The starting design is a nanobody set against a DUF1127 domain-containing protein from Methylocystaceae.

Target sequence: MLCTTRTPRRRVRQVSTLDAMTESLRGLRARQDCVTEDDLKREGFTSAELAAHGEEARARVRRLEHAQAH

Starting nanobody: QVQLVESGGGLVQAGGSLRLSCAASGFTSDFRVVHWYRQAPGKEREWVAAIRWAVDSTHYADSVKGRFTISRDNAKNTVYLQMNSLKPEDTAVYYCNVREYYATGSVGDYWGQGTQVTVSS

Folding the sequences together gives this model.
């Protein structure tokens, strides 16, 4: 199987839900220690989107915060 | 250029209703969330409600659930806040806020000028 992870060619007006959720979570984490699912719902993410992407978004933020700490 | 214009504020008796509008134009992303916030004199700005632009996803603060309804009209690029059963405690300047997510990984955060809502007892 070819490499299954691809960065889509950038289009100024398209945003993936996972990228948006990751960035929203980063912003919330900068302002508070605990970010709940309700906090992300207030940012506009649906329950289905949180179920599909929430764990990966949180994992991405943890990796970014770890890299910044070093 | 992004433009946000709030309207619909005013003076109303307790138990009355008002509908606020936020006309929003100039956005370039389909991934955006519209919020209403409010701020009473001497208090911190308080989140009230949120609606996702392209998806029917709405959320409310506990203090307004069952009384306020957020909605949108895509053809008019306008978000509404229907406020029913108003109380003196709802007196505040109400702000429209739009958070727009870009494919570059950046976020736009835009605020309107505010509209005054005054609820008399």
């Amino acid at each position: 199987m070819l490499c299954t992870t691809r960065t889509p060619r950038r289009r100024v007006r398209q945003v993936s839900t996972l990228d948006a959720m990751t960035e929203s979570l980063r912003g919330l984490r900068a302002r508070q220690d605990c970010v709940t699912e309700d906090d992300l719902k207030r940012e506009g993410f649906t329950s289905a989107e949180l179920a599909a992407h929430g764990e990966e978004a949180r994992a991405r933020v943890r990796r970014l915060e770890h890299a910044q700490a070093h | 250029q992004v433009q946000l214009v709030e309207s619909g504020g005013g003076l109303v008796q307790a138990g009355g209703s008002l509908r606020l509008s936020c006309a929003a134009s100039g956005f370039t992303s389909d991934f955006r969330v519209v919020h209403w916030y409010r701020q009473a004199p001497g208090k911190e700005r308080e989140w009230v409600a949120a609606i996702r632009w392209a998806v029917d996803s709405t959320h409310y603060a506990d203090s307004v659930k069952g009384r306020f309804t957020i909605s949108r009209d895509n053809a008019k690029n306008t978000v509404y806040l229907q406020m029913n059963s108003l109380k003196p405690e709802d007196t505040a300047v109400y702000y429209c806020n739009v958070r727009e997510y870009y494919a570059t990984g950046s976020v736009g955060d835009y605020w309107g000028q505010g509209t005054q809502v005054t609820v008399s007892s």

Residues are numbered sequentially along each chain, not by an antibody scheme. In the binder's CDR1, Phe31 nestles among the target's Val15, Thr17, Ala20 and Phe45, while Val33 lies against Glu43 and Gly44. Framework Trp47 and CDR2's His59 and Arg52 meet the target's Arg42, Lys41, Gly44 and Glu49. In CDR3, Arg99 pairs with the target's Glu43, and Tyr101 and Val107 rest on the helix bearing Ala20, Glu23 and Ser24.

All structures and binding outcomes here are computed, not measured. Each mutant is compared with the reference, the best design so far, and its swaps are kept only where stated. Swapped residues always belong to the binder, and their contact partners to the target.

Thr104 in CDR3 has no steady contact. If I introduce T104V, does predicted binding go down?

Prediction: No, it goes up, and this mutant becomes the reference. Val104 packs against Asp19 and Thr22, probably because a methyl suits that helix surface better than a hydroxyl. The binder's Thr28 and Asp30 also gain backbone hydrogen bonds with Arg13.

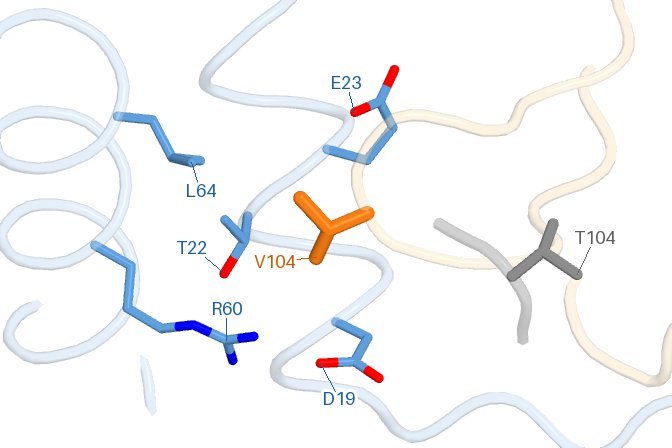
T104V near Asp19 and Thr22, with the old binder laid onto the new pose, the old side chain gray, the new one orange and target residues blue. Throughout, dashed lines are the polar contacts of just the one model drawn; the text counts only contacts that most of the models share.

Tyr101 covers Ala20, Glu23 and Ser24, hydrogen-bonding to the last. Tyr102 grazes Arg13 and Val15, and Ser106 grazes Glu23. Is Y101N with Y102Q and S106D predicted to be beneficial, detrimental or neutral?

Prediction: Detrimental. Asn101 contacts only Ala20, and the other two remain peripheral. Losing the ring's coverage may be the cost, though Asp106 also brings negative charge near Glu23.

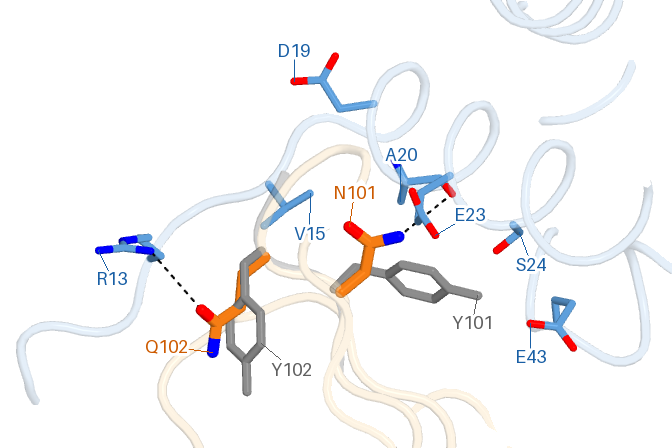
Y101N and Y102Q, with Arg13, Val15, Ala20, Glu23 and Ser24.

Besides Tyr101, CDR3 meets Glu23 through Gly105's backbone, Val107's side chain and, faintly, Ala103. If Y101F, A103G, G105S and V107Y were the only differences, would predicted binding remain the same?

Prediction: No, it would decrease sharply. Phe101 and Tyr107 keep their packing and Ser105 gains a hydrogen bond to Arg26, but the bond to Ser24 goes, as does Val104's contact with Thr22. These changes do not readily explain so large a fall.

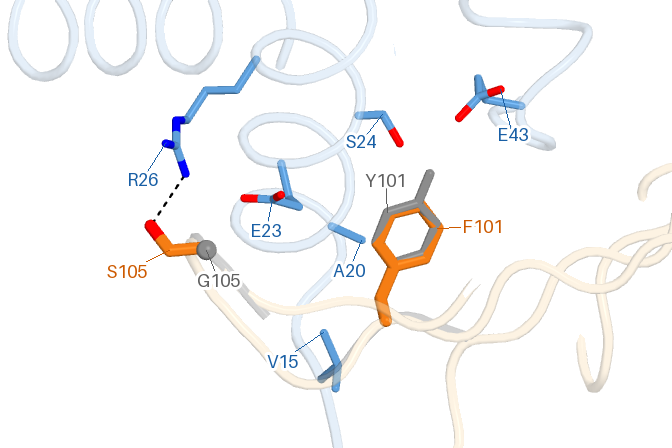
Y101F and G105S, with Ala20, Glu23, Ser24 and Arg26.

Ala103 only brushes Glu23. If I introduce A103S alone, does predicted binding go down?

Prediction: No, it holds about steady, and the reference stays. Serine is just as marginal a contact, so its hydroxyl seemingly has little to do.

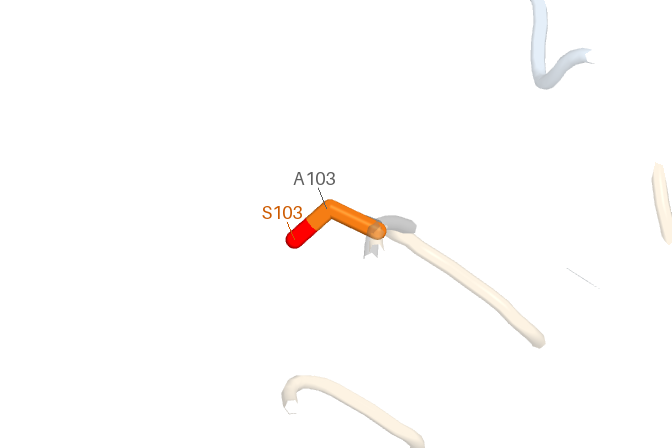
A103S, with no target residue close enough to draw.

Asp30 runs along Arg13, Gln14 and Val15, Ser57 hydrogen-bonds to Gly44's backbone, and Val104 sits on Asp19 and Thr22. Which label should be predicted for D30P, S57K and V104L: beneficial, detrimental or neutral?

Prediction: Strongly detrimental, with no reliable docking. Proline lacks a backbone NH and could disrupt pairing with the target's loop, but both longer side chains are also suspects.

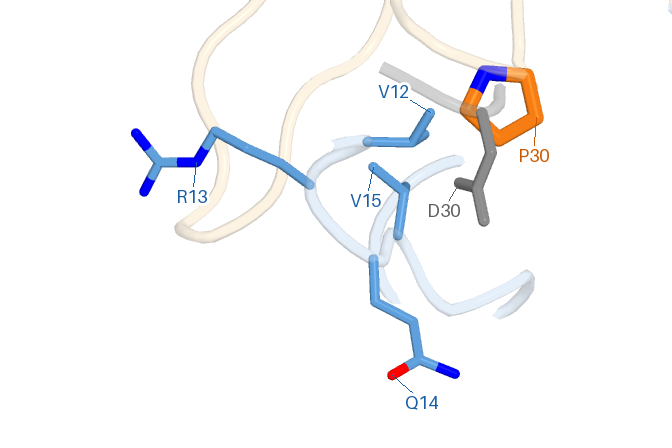
D30P beside Arg13, Gln14 and Val15.

Ala103 and Ser106 skim Glu23, while Gly105 bonds to it through the backbone. With A103V, G105S and S106G, would predicted binding remain the same?

Prediction: No, it would fall a long way. Ser105 makes no steady contact, and the binder's Val104 and Val107 lose their packing on the helix. The swaps may together reshape CDR3.

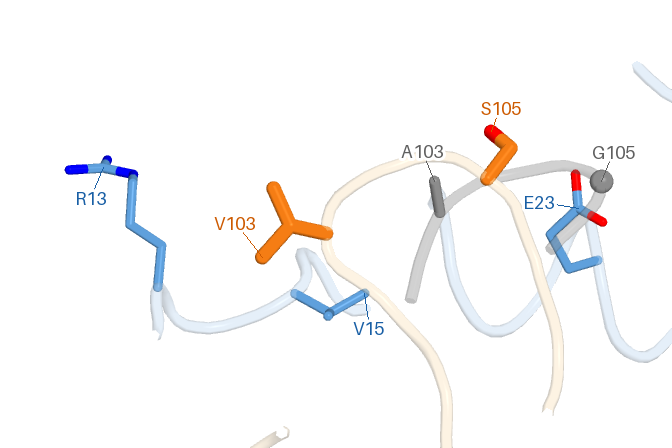
A103V and G105S near Arg13, Val15 and Glu23, with the old binder laid onto the new pose.

Arg99 forms a salt bridge with Glu43, while Ser29 and Tyr102 lie at the fringe of Arg13 and Val15. If I introduce S29Q, R99F and Y102R, does predicted binding go down?

Prediction: Yes, steeply, and no trustworthy complex emerges. Phenylalanine cannot balance Glu43's charge, a plausible cause, though not an isolated one.

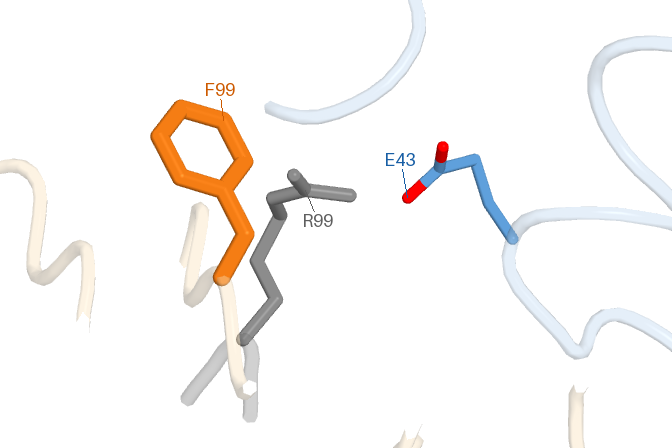
R99F and Glu43, overlaid on the earlier pose.

Asp30 follows the Arg13 loop, Tyr101 covers the helix around Ala20, and Ser106 hardly reaches Glu23. Choose one predicted label for D30Y, Y101D and S106W: beneficial, detrimental or neutral.

Prediction: Severely detrimental, leaving the binding mode uncertain. Aspartate at 101 would put an acid near Glu23 in place of a broad ring, and the new aromatics may crowd their sites.

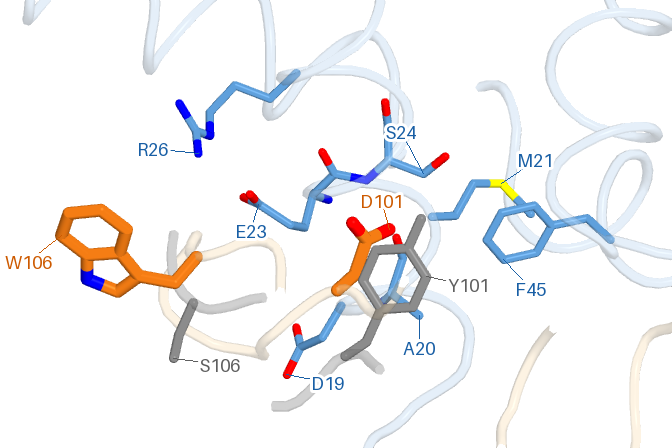
Y101D and S106W near Ala20, Glu23, Ser24 and Arg26, overlaid on the earlier pose.

Val104 rests against Asp19 and Thr22. If V104F were the only difference, would predicted binding remain the same?

Prediction: No, it would decrease. Phe104 leans on Arg13 instead, and the backbone bonds from CDR1 to Arg13 and from Gly105 to Glu23 disappear. The ring appears too large for valine's spot.

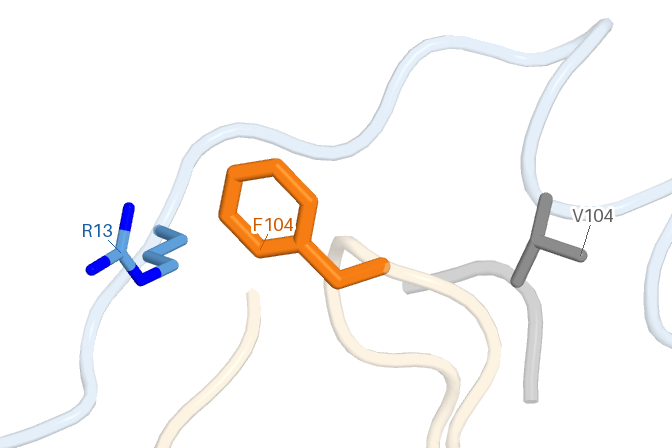
V104F and Arg13, with the old binder laid onto the new pose.

Thr28 pairs with Arg13's backbone, Phe31 fills the patch between Val15 and Phe45, and Arg99 engages Glu43. If I introduce T28I, F31I and R99P, does predicted binding go down?

Prediction: Yes, it drops heavily, and the binder finds no convincing placement. Removing both an aromatic anchor and the salt bridge probably contributes.

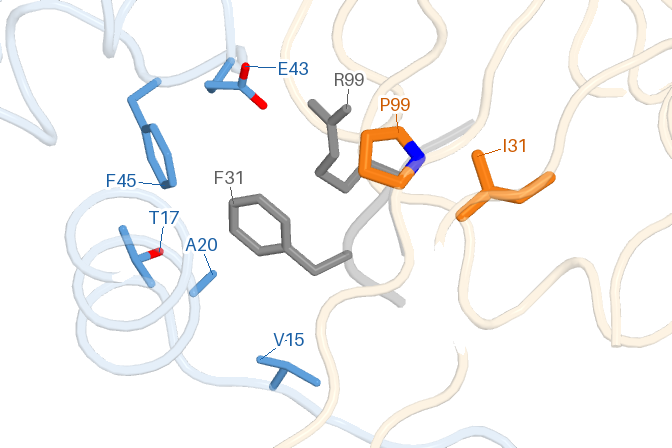
F31I and R99P near Val15, Ala20, Glu43 and Phe45, overlaid on the earlier pose.

Asp30 holds Arg13 through Val15, Val33 touches Glu43 and Gly44, and Tyr102 is peripheral. Are D30E, V33I and Y102R together predicted to be beneficial, detrimental or neutral?

Prediction: Detrimental. Ile33 keeps valine's contacts, but Glu30 has no steady partner and the binder's Thr28 releases Arg13. The longer acid may fit poorly along this loop.

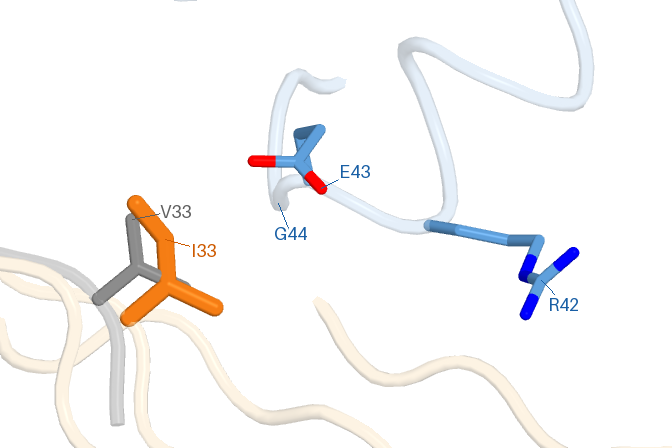
V33I beside Arg42, Glu43 and Gly44.

Arg52 and Ser57 both hydrogen-bond to Gly44's backbone, Arg52 also pairs with Glu49, and Val104 meets Asp19 and Thr22. With R52S, S57R and V104L, would predicted binding remain the same?

Prediction: No, it would decrease greatly, with no dependable pose. Arginine at 57 may be unable to replace the one at 52. Leu104 was also in an earlier mutant that failed to dock convincingly, so it may share the blame.

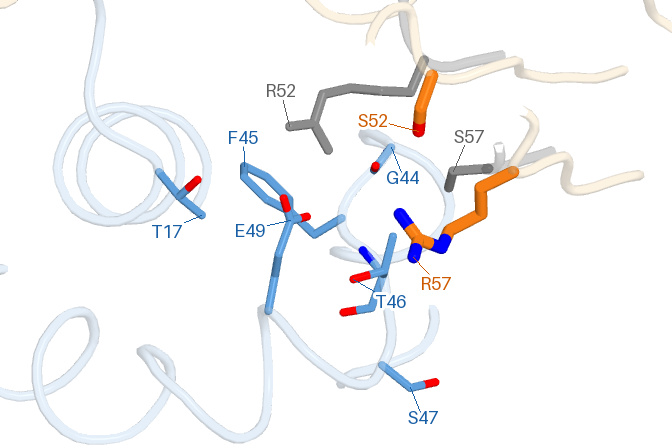
R52S and S57R near Gly44 and Glu49, overlaid on the earlier pose.

Asp30 lines the Arg13 loop, Phe31 contacts Val15, Thr17, Ala20 and Phe45, and Arg99 bridges to Glu43. If I introduce D30N, F31W and R99K, does predicted binding go down?

Prediction: No, it goes up, giving a new reference. Asn30 adds a hydrogen bond to Gln14, Trp31 adds one to Thr17, and Lys99 keeps the salt bridge, although it lies near the target's positive Arg31. Each seems to preserve its predecessor's role, but none can be credited separately.

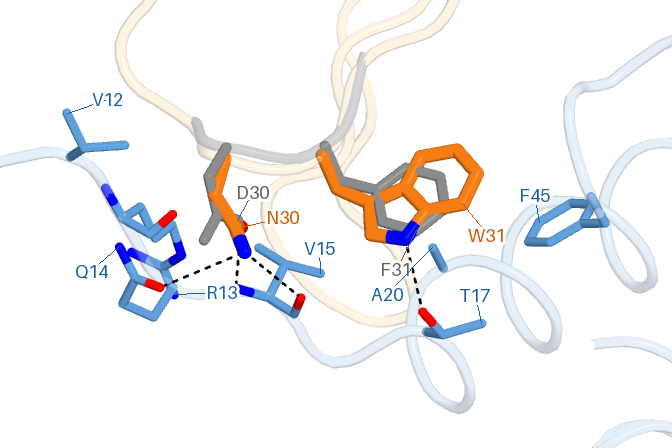
D30N and F31W, with Gln14, Val15, Thr17, Ala20 and Phe45.

His59 lies against Lys41 and hydrogen-bonds to its backbone. Choose one predicted label for H59Y: beneficial, detrimental or neutral.

Prediction: Neutral, so the reference is unchanged. Tyr59 spreads over Asp38, Lys41 and Arg42 and bonds to Asp38, but gives up the backbone bond, apparently an even trade.

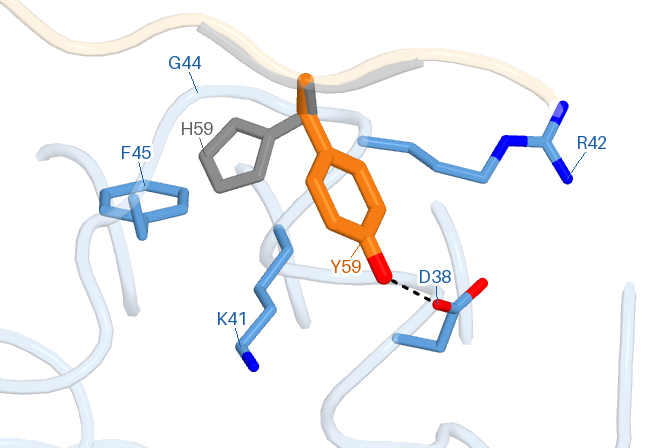
H59Y beside Asp38, Lys41 and Arg42.

Asn30 bonds to Arg13, Gln14 and Val15, Lys99 pairs with Glu43, and Ala103 grazes Glu23. With N30S, K99R and A103L, would predicted binding remain the same?

Prediction: No, it would drop substantially. Ser30 loses the hydrogen bond to Gln14 but still holds the loop's backbone, Arg99 keeps the salt bridge, and Leu103 finds no steady partner. The contacts leave the size of the loss unexplained.

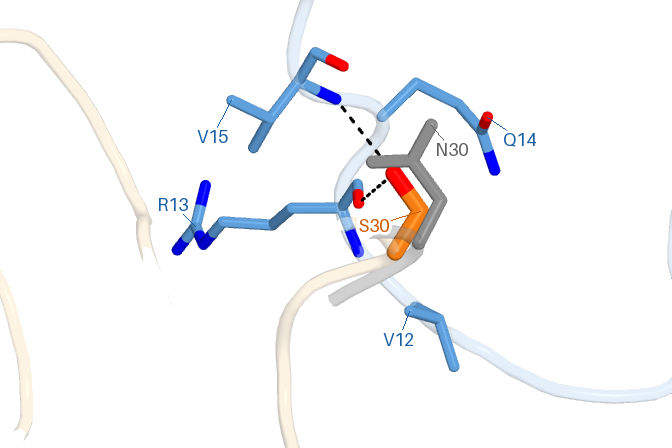
N30S beside Arg13, Gln14 and Val15.

Arg32 has no steady contact, Ala50 scarcely reaches Arg42, His59 holds Lys41, and Gly105's backbone bonds to Glu23. If I introduce R32Q, A50V, H59Y and G105Y, does predicted binding go down?

Prediction: No, it rises greatly, and this mutant becomes the reference. Val50 packs on Arg42 and Gly44, Tyr59 again reaches Asp38, and Tyr105 keeps the backbone bond while covering Arg26 and Leu64. Gln32 stays off the interface, and the hydrogen bonds to Thr17 and Ser24 are lost. Since H59Y alone was neutral, new packing at 50 and 105 is a likely source of the gain.

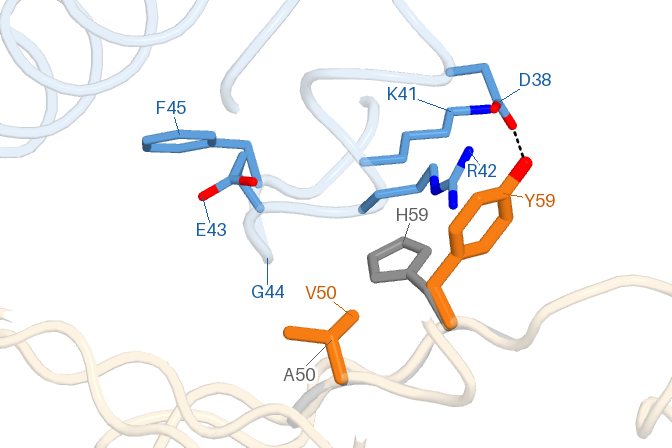
H59Y and A50V, with Asp38, Lys41, Arg42 and Gly44.

Thr28 pairs with Arg13's backbone, Tyr102 now lies against Arg13, and Val107 against Glu23. Is T28S with Y102L and V107F predicted to be beneficial, detrimental or neutral?

Prediction: Detrimental. All these contacts survive, and Leu102 even adds a backbone bond to Arg13, so they offer no clear reason.

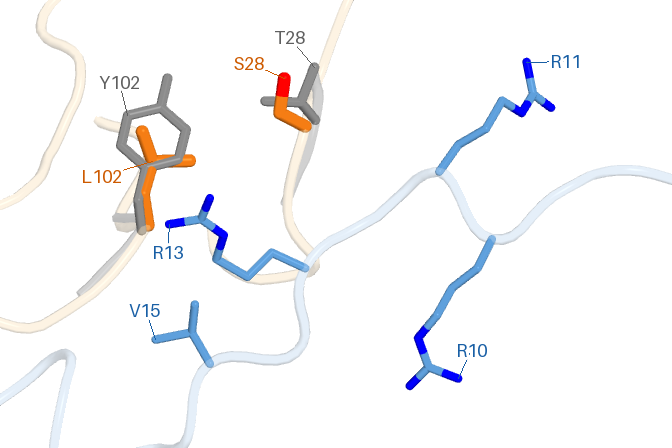
T28S and Y102L, with Arg13 and Val15.

Tyr102 rests on Arg13, Ala103 skims Val15 and Glu23, and Tyr105 spans Glu23, Arg26 and Leu64. With Y102W, A103G and Y105I, would predicted binding remain the same?

Prediction: No, it would decrease sharply, and no credible arrangement is found. Isoleucine may not reach as far as tyrosine, and glycine may loosen the loop.

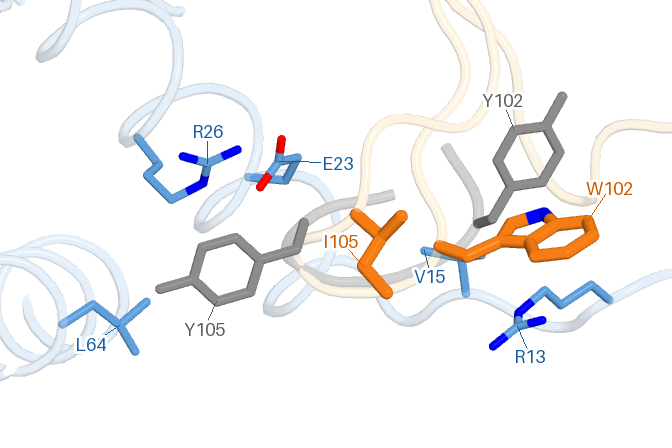
Y102W and Y105I near Arg13, Glu23, Arg26 and Leu64, overlaid on the earlier pose.

The best design overall carries D30N, F31W, R32Q, A50V, H59Y, R99K, T104V and G105Y. It has a confidently modelled interface and is predicted to bind far better than the start.

Final nanobody: QVQLVESGGGLVQAGGSLRLSCAASGFTSNWQVVHWYRQAPGKEREWVAVIRWAVDSTYYADSVKGRFTISRDNAKNTVYLQMNSLKPEDTAVYYCNVKEYYAVYSVGDYWGQGTQVTVSS

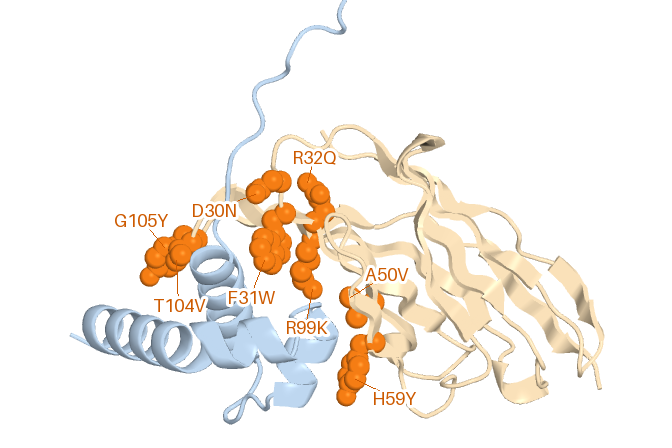
The final complex, with the target pale blue, the binder pale orange and the changed side chains as orange spheres.

Against this target, the predictions favor a CDR1 that pairs its backbone with the Arg13 loop, with asparagine or aspartate at 30 and a large aromatic at 31 between the target's Val15 and Phe45. They favor positive side chains at 52 and 99 for Glu49 and Glu43, with Trp47, Val50 and Ser57 around the target's Arg42 and Gly44, and either histidine or tyrosine at 59. Along the target's helix from Asp19 to Arg26, they favor tyrosines at 101 and 105, a small residue at 103, and compact valines at 104 and 107.

The clearest thing to avoid is a bulky ring at 104. Evidence from combined swaps also argues against losing either salt bridge, replacing the aromatics with smaller side chains, or putting proline or a long side chain at 30.